# Shaping a nanobody against an HPt domain

The target is an HPt domain-containing protein from an unclassified Spirochaetota bacterium: MKIEDYINRKALRERLEGDFNLFKELAQLFISDSPKLVSAVENAIGSKNSEKIGKTAHTIKGAIANFSAEKAYNAALDLEKIGKNSEFDKMERAFQSLQLEIENMREALKLLIEENNL

The starting nanobody: QVQLVESGGGLVQAGGSLRLSCAASGSTSIPNTMGWYRQAPGKERELVAAIFPRGVTYYADSVKGRFTISRDNAKNTVYLQMNSLKPEDTAVYYCNFSYIRYGSSRATLYDYWGKGTPVTVSS

Structure prediction before any mutation:
Amino acid sequence: MKIEDYINRKALRERLEGDFNLFKELAQLFISDSPKLVSAVENAIGSKNSEKIGKTAHTIKGAIANFSAEKAYNAALDLEKIGKNSEFDKMERAFQSLQLEIENMREALKLLIEENNL
Amino acid sequence: QVQLVESGGGLVQAGGSLRLSCAASGSTSIPNTMGWYRQAPGKERELVAAIFPRGVTYYADSVKGRFTISRDNAKNTVYLQMNSLKPEDTAVYYCNFSYIRYGSSRATLYDYWGKGTPVTVSS
Repeated sequence: MKIEDYINRKALRERLEGDFNLFKELAQLFISDSPKLVSAVENAIGSKNSEKIGKTAHTIKGAIANFSAEKAYNAALDLEKIGKNSEFDKMERAFQSLQLEIENMREALKLLIEENNL
Repeated sequence: QVQLVESGGGLVQAGGSLRLSCAASGSTSIPNTMGWYRQAPGKERELVAAIFPRGVTYYADSVKGRFTISRDNAKNTVYLQMNSLKPEDTAVYYCNFSYIRYGSSRATLYDYWGKGTPVTVSS
């Protein structure tokens, strides 16, 4: 995997002022919590509740924002907009895009942790 | 290579029922999502029903309460039970299986589509 395809390492380093310990703590939390955040989005879609879809998508978007992960961030933003606009016919594809980008982001974060620096 | 084969379509009177089946061959993996789409002549393909990874189901408003999507993971098969059929349900019905696969460099989404099974609902 090329980490730069999923995380802007330069922007991440600038955002965290090169603090690898802070990065590791945030990344480990995201890796552990992201399955639950994705499940919450799926449950909101099943309820066809526009407000809940928007809120759960917004929550995972906020968690992604810490890591300069543009592809994952944009997937969450798109799903948030689709939810707010009640575009239910687009939910399946938007959800799959989010899920894919989260999986790749998680793998990129694990590799960055293993490098033991930013 | 995954191949999808639909069956169960045909001609039925309004108010009748049909059960569509879609079986996947060429993979033993459970798909990430399974769905049914339909396309009427001169119209765009539309999502009818889907099963999400944790088992959450979605139905288009036009079929909610009349159609039921289900799966049999052991057979790699998805079903669409269509009750109280209306002439407006006339279309070619397509199944869709999507997979997230982890390659050497990244996870990738693969879409597979059946060839379609025609459904005609006469008044």

The site is largely helical. The binder's CDR2 covers the target's Glu42, Ile45, Phe88 and Phe95, while CDR3 runs from Arg93 to Asn104. Numbering is sequential along each chain, not by an antibody scheme. Every structure and binding effect here is a computed estimate, and nothing has been measured.

## 1. The CDR3 tip

What does Y102R + S105T + R106T do to the starting design?

Result: Predicted binding is improved, making this the running best. The binder's Tyr102 only rests against the target's Glu103, whereas Arg102 forms salt bridges with Glu103 and Glu107. Thr105 hydrogen-bonds to the backbone of the target's Met1 and packs against Glu107; position 106 stays peripheral. Charge pairing is a plausible cause, though no mutation is tested alone.

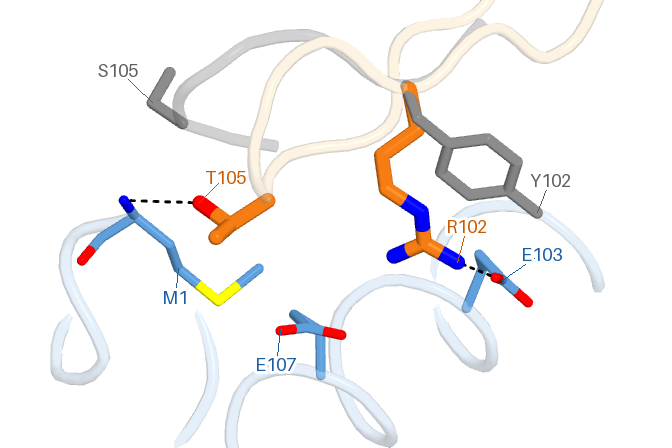
S105T and Y102R near Met1, Glu103 and Glu107, with the old binder overlaid on the new pose: old side chains gray, new ones orange, target residues blue. These views use one predicted model apiece and draw its polar contacts as dashes; a bond that most other predictions lack is treated as absent in the text.

## 2. A loop glycine

How does G103Y fare?

Result: It ranks far worse. Neither residue holds a steady target contact, yet the binder's Thr33 loses its hydrogen bonds to the target's Glu92 and Gln96. Perhaps the loop needs glycine's backbone freedom; the local contacts offer no explanation.

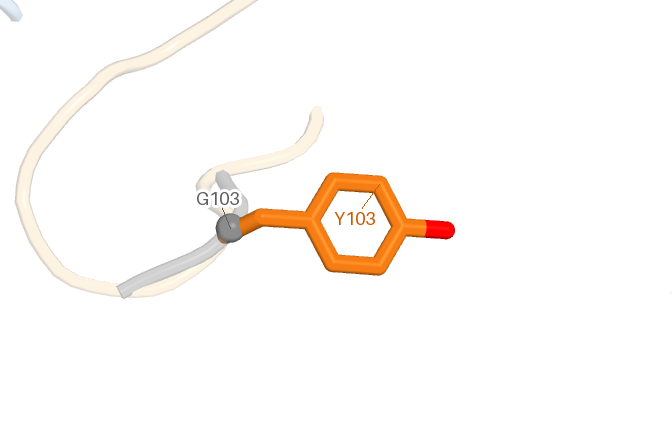
G103Y, with no target residue near enough to draw.

## 3. An arginine in CDR2

What follows from R54T?

Result: The variant is predicted to bind more weakly. Thr54 gains a hydrogen bond to the target's Glu42 but gives up arginine's contacts with Ser39 and Asn43. The binder's neighboring Pro53 also leaves the target's Phe95. Arginine's reach probably matters here.

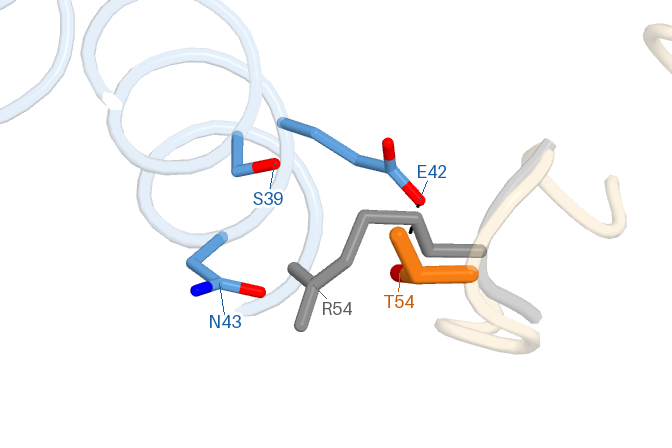
R54T beside the target's Ser39, Glu42 and Asn43.

## 4. Changes in two loops

Where does T57A + R102D + A107G lead?

Result: It ranks far worse, and no reliable pose emerges. Asp102 would bring negative charge to the target's Glu103 and Glu107, making repulsion a likely contributor. Gly107 removes a methyl group from a residue lying against Glu103, while the binder's Thr57 only grazes the target's Gly46. Their effects cannot be separated.

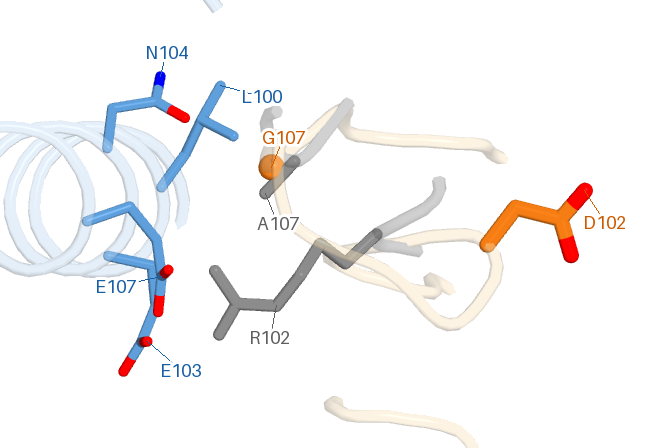
A107G and R102D with the target's Leu100, Glu103, Asn104 and Glu107.

## 5. Moving charges

What about R54Q + Y58K + D111G?

Result: Predicted binding is sharply reduced, and the model cannot place the binder confidently. The mutations remove Arg54, replace a ring lying against the target's Lys48 and Phe88 with a positive charge, and eliminate Asp111's salt bridge to the target's Arg93. Any of these could contribute.

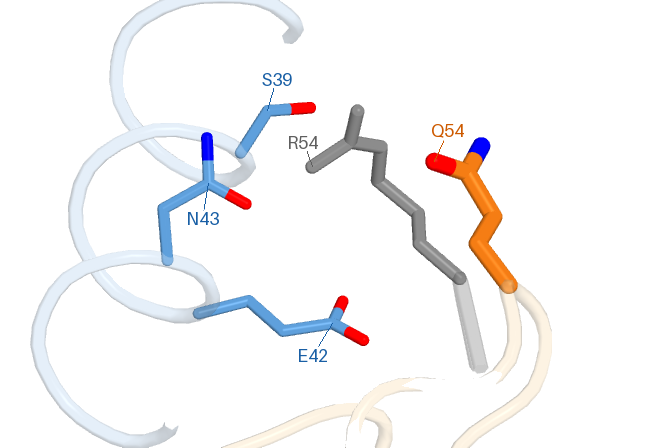
R54Q near the target's Ser39, Glu42 and Asn43, with the variant overlaid on the earlier pose.

## 6. The CDR2 turn

How does the binder respond to P53I + R54V + V56Q?

Result: It ranks much worse, with its pose uncertain. In the running best, Pro53 touches the target's Phe95, while Arg54 and Val56 lie against Glu42. Losing proline's rigidity and arginine's reach together may unsettle this turn.

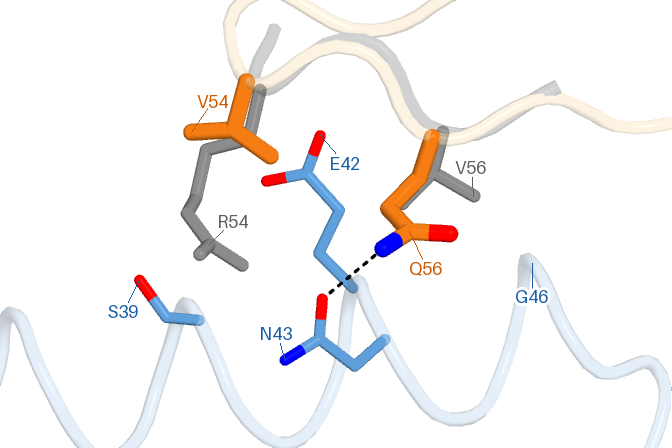
R54V and V56Q near the target's Ser39, Glu42, Asn43 and Gly46.

## 7. Hydroxyl to methyl

What is the effect of T108V?

Result: Predicted binding is essentially unchanged, and the running best stays. These similarly shaped side chains both just brush the target's Leu100, so the hydroxyl seems to matter little.

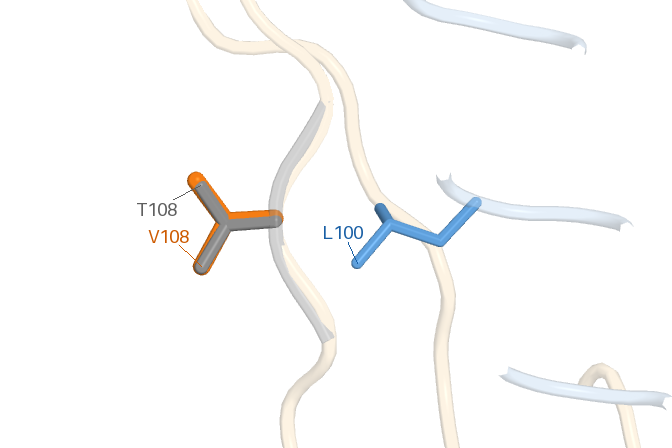
T108V next to the target's Leu100.

## 8. The base of CDR3

What happens with N96Y?

Result: The mutation is predicted to be harmless, but is not kept. The binder's Asn96 hydrogen-bonds to the target's Arg93; Tyr96 instead bonds to and packs against Glu92. Meanwhile the binder's Thr33 loses its hydrogen bonds, so gains and losses may cancel.

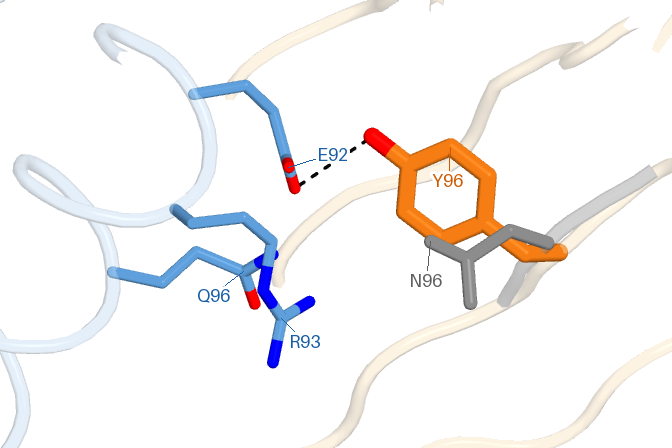
N96Y among the target's Glu92, Arg93 and Gln96.

## 9. Larger and smaller side chains

How does V56L + T106R + A107G compare?

Result: It ranks far worse and yields no trustworthy pose. Leu56 adds bulk beside the target's Glu42, and Arg106 restores a peripheral starting residue. Gly107 may loosen the backbone that hydrogen-bonds to the target's Asn104. A107G also appears in round 4, which casts suspicion without isolating it.

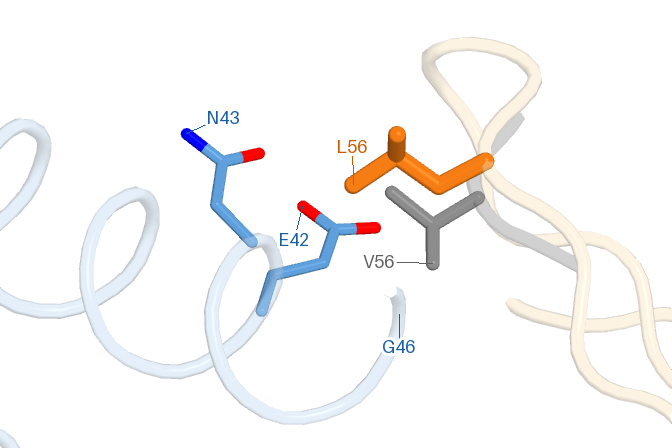
V56L near the target's Glu42, Asn43 and Gly46.

## 10. CDR1 and the end of CDR2

What comes of T28S + T33S + Y58L?

Result: The design is predicted to bind more tightly and becomes the running best. Tyr58 lies against the target's Lys48 and Phe88, whereas Leu58 settles against Ile45, Met91 and Glu92, a largely nonpolar pocket that plausibly suits it. Ser33 keeps the hydrogen bond to the target's Glu92 but not Gln96, and position 28 has no steady contact. Credit belongs to the set.

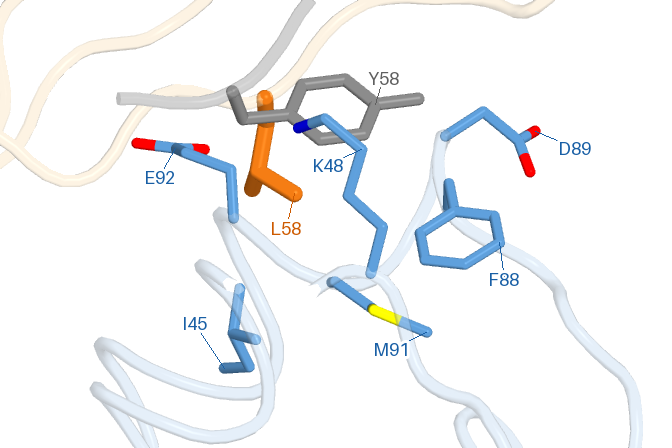
Y58L with the target's Ile45, Lys48, Phe88, Met91 and Glu92.

## 11. Exchanging rings

What does N32H + F52L + Y59H bring?

Result: The combination is predicted to weaken binding. His32 loses asparagine's hydrogen bonds to the target's Gln96 and Gln99, and the binder's Ser33 loses its contacts too. Leu52 retains the target's Glu92 and Phe95 and adds Glu42 and Ile45; position 59 remains marginal. The lost polar contacts may outweigh the added packing.

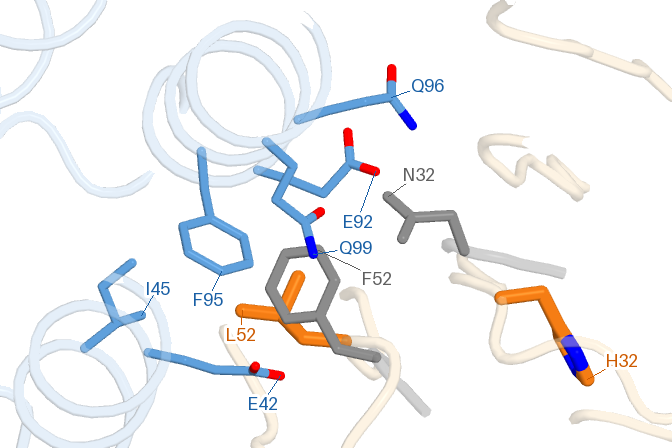
F52L and N32H near the target's Glu42, Ile45, Glu92, Phe95, Gln96 and Gln99.

## 12. A serine facing the helix

How does S98I rank?

Result: It ranks better and becomes the running best. Ser98 scarcely reaches the target, but Ile98 packs against its Glu92, Arg93 and Gln96. The binder's Ser33 regains its bond to Gln96, although Asn32 and Asn96 each lose a hydrogen bond. Isoleucine probably fills a gap along the carbon stems of these polar target side chains.

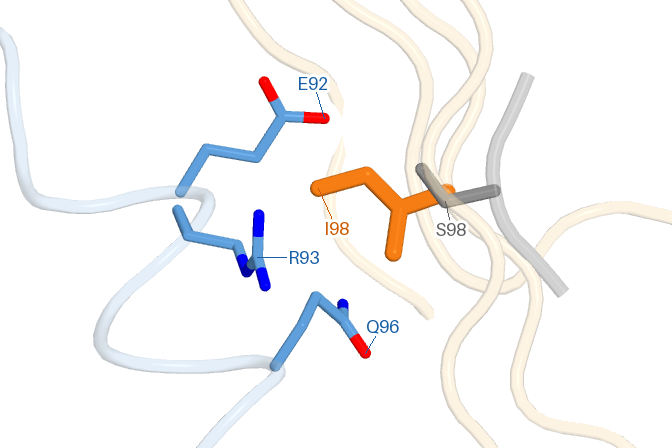
S98I against the target's Glu92, Arg93 and Gln96.

## 13. Leucine to phenylalanine

What does L109F change?

Result: Predicted binding is reduced. Phe109 touches the target's Arg93, Gln96 and Leu100, just as leucine does, so the contacts do not explain the drop. A rigid ring may simply fit less comfortably.

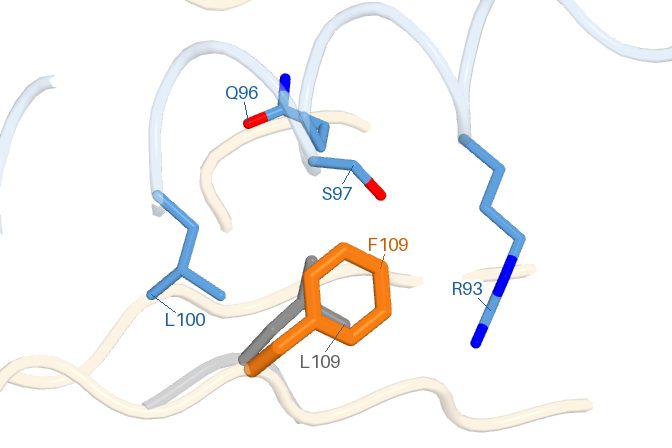
L109F with the target's Arg93, Gln96, Ser97 and Leu100.

## 14. Branching and backbone

What happens under S33T + I100L + T108P?

Result: The variant is predicted to bind much more weakly. Thr33 drops the hydrogen bond to the target's Gln96, and the binder's Leu100 loses isoleucine's contact with Gln99. Pro108 packs against the target's Leu100, but the binder's Ala107 loses its backbone bond to Asn104. Proline may distort the loop, though it is not tested alone.

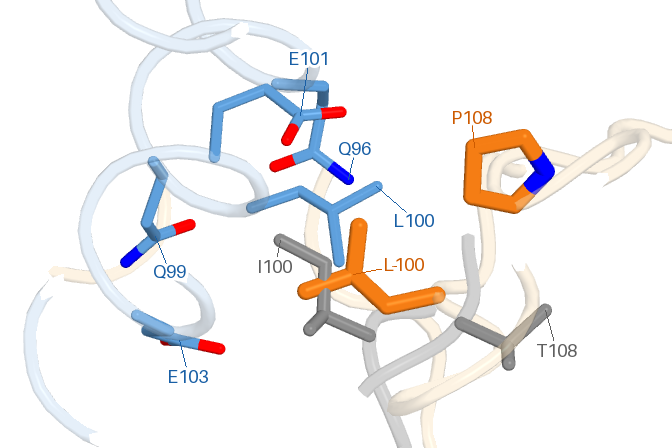
I100L and T108P near the target's Gln96, Gln99, Leu100 and Glu103.

## 15. Leucine to aspartate

With the target's Arg93 nearby, what does L109D do?

Result: It is predicted to be very harmful. Asp109 forms no salt bridge and loses leucine's packing on the target's Arg93 and Gln96, keeping only Leu100. The binder's Ile98 also lets go of Arg93. Taken with round 13, this suggests a need for a medium-sized nonpolar side chain.

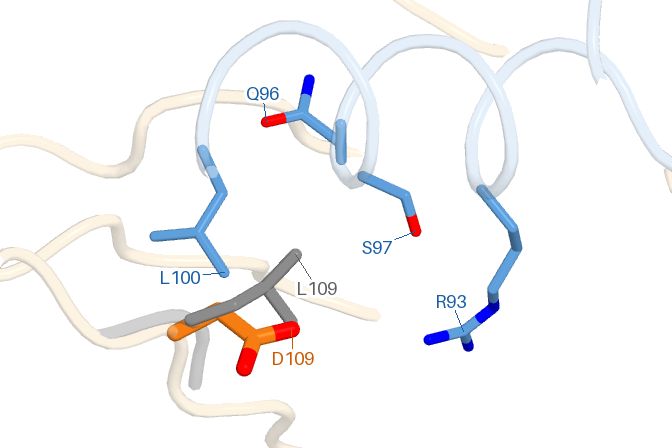
L109D with the target's Arg93, Gln96, Ser97 and Leu100.

## What this target wants

The best design comes from round 12 and carries T28S + T33S + Y58L + S98I + Y102R + S105T + R106T. It ranks far better than the start, with a confidently predicted interface.

Its sequence: QVQLVESGGGLVQAGGSLRLSCAASGSSSIPNSMGWYRQAPGKERELVAAIFPRGVTLYADSVKGRFTISRDNAKNTVYLQMNSLKPEDTAVYYCNFIYIRRGSTTATLYDYWGKGTPVTVSS

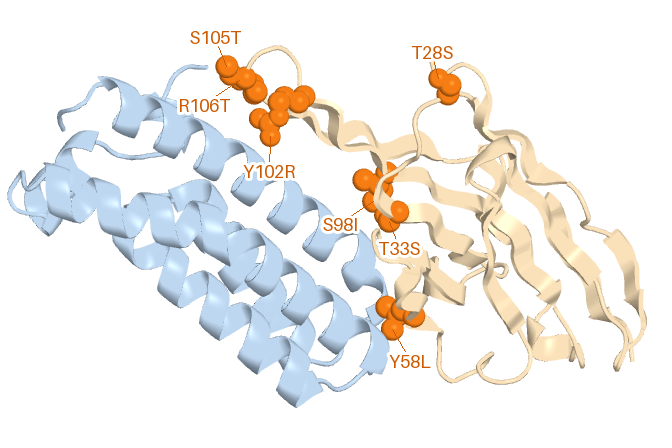
The final complex, target pale blue and binder pale orange, with side chains that differ from the start as orange spheres.

The predictions favor aliphatic packing along the target's Glu92 to Leu100, supplied by the binder's Ile98, Ile100 and Leu109. Beside them, the binder's Phe52, Pro53 and Leu58 cover the patch formed by the target's Ile45, Phe88, Met91 and Phe95.

Around this core, the favored design matches polar groups. The binder's Arg54 reaches the target's Ser39, Glu42 and Asn43, and its Ser33 and Tyr37 hydrogen-bond to Glu92. Salt bridges join the binder's Arg102 to Glu103 and Glu107, its Asp111 to Arg93, and its Asp61 to Lys48. Single mutations support Arg54, Ile98 and Leu109 most directly.

The predictions disfavor threonine at binder position 54, tyrosine in place of Gly103, and a ring or an acid at 109. Less certainly, since these come only in combinations, they argue against an acid at 102, glycine at 107 and proline at 108.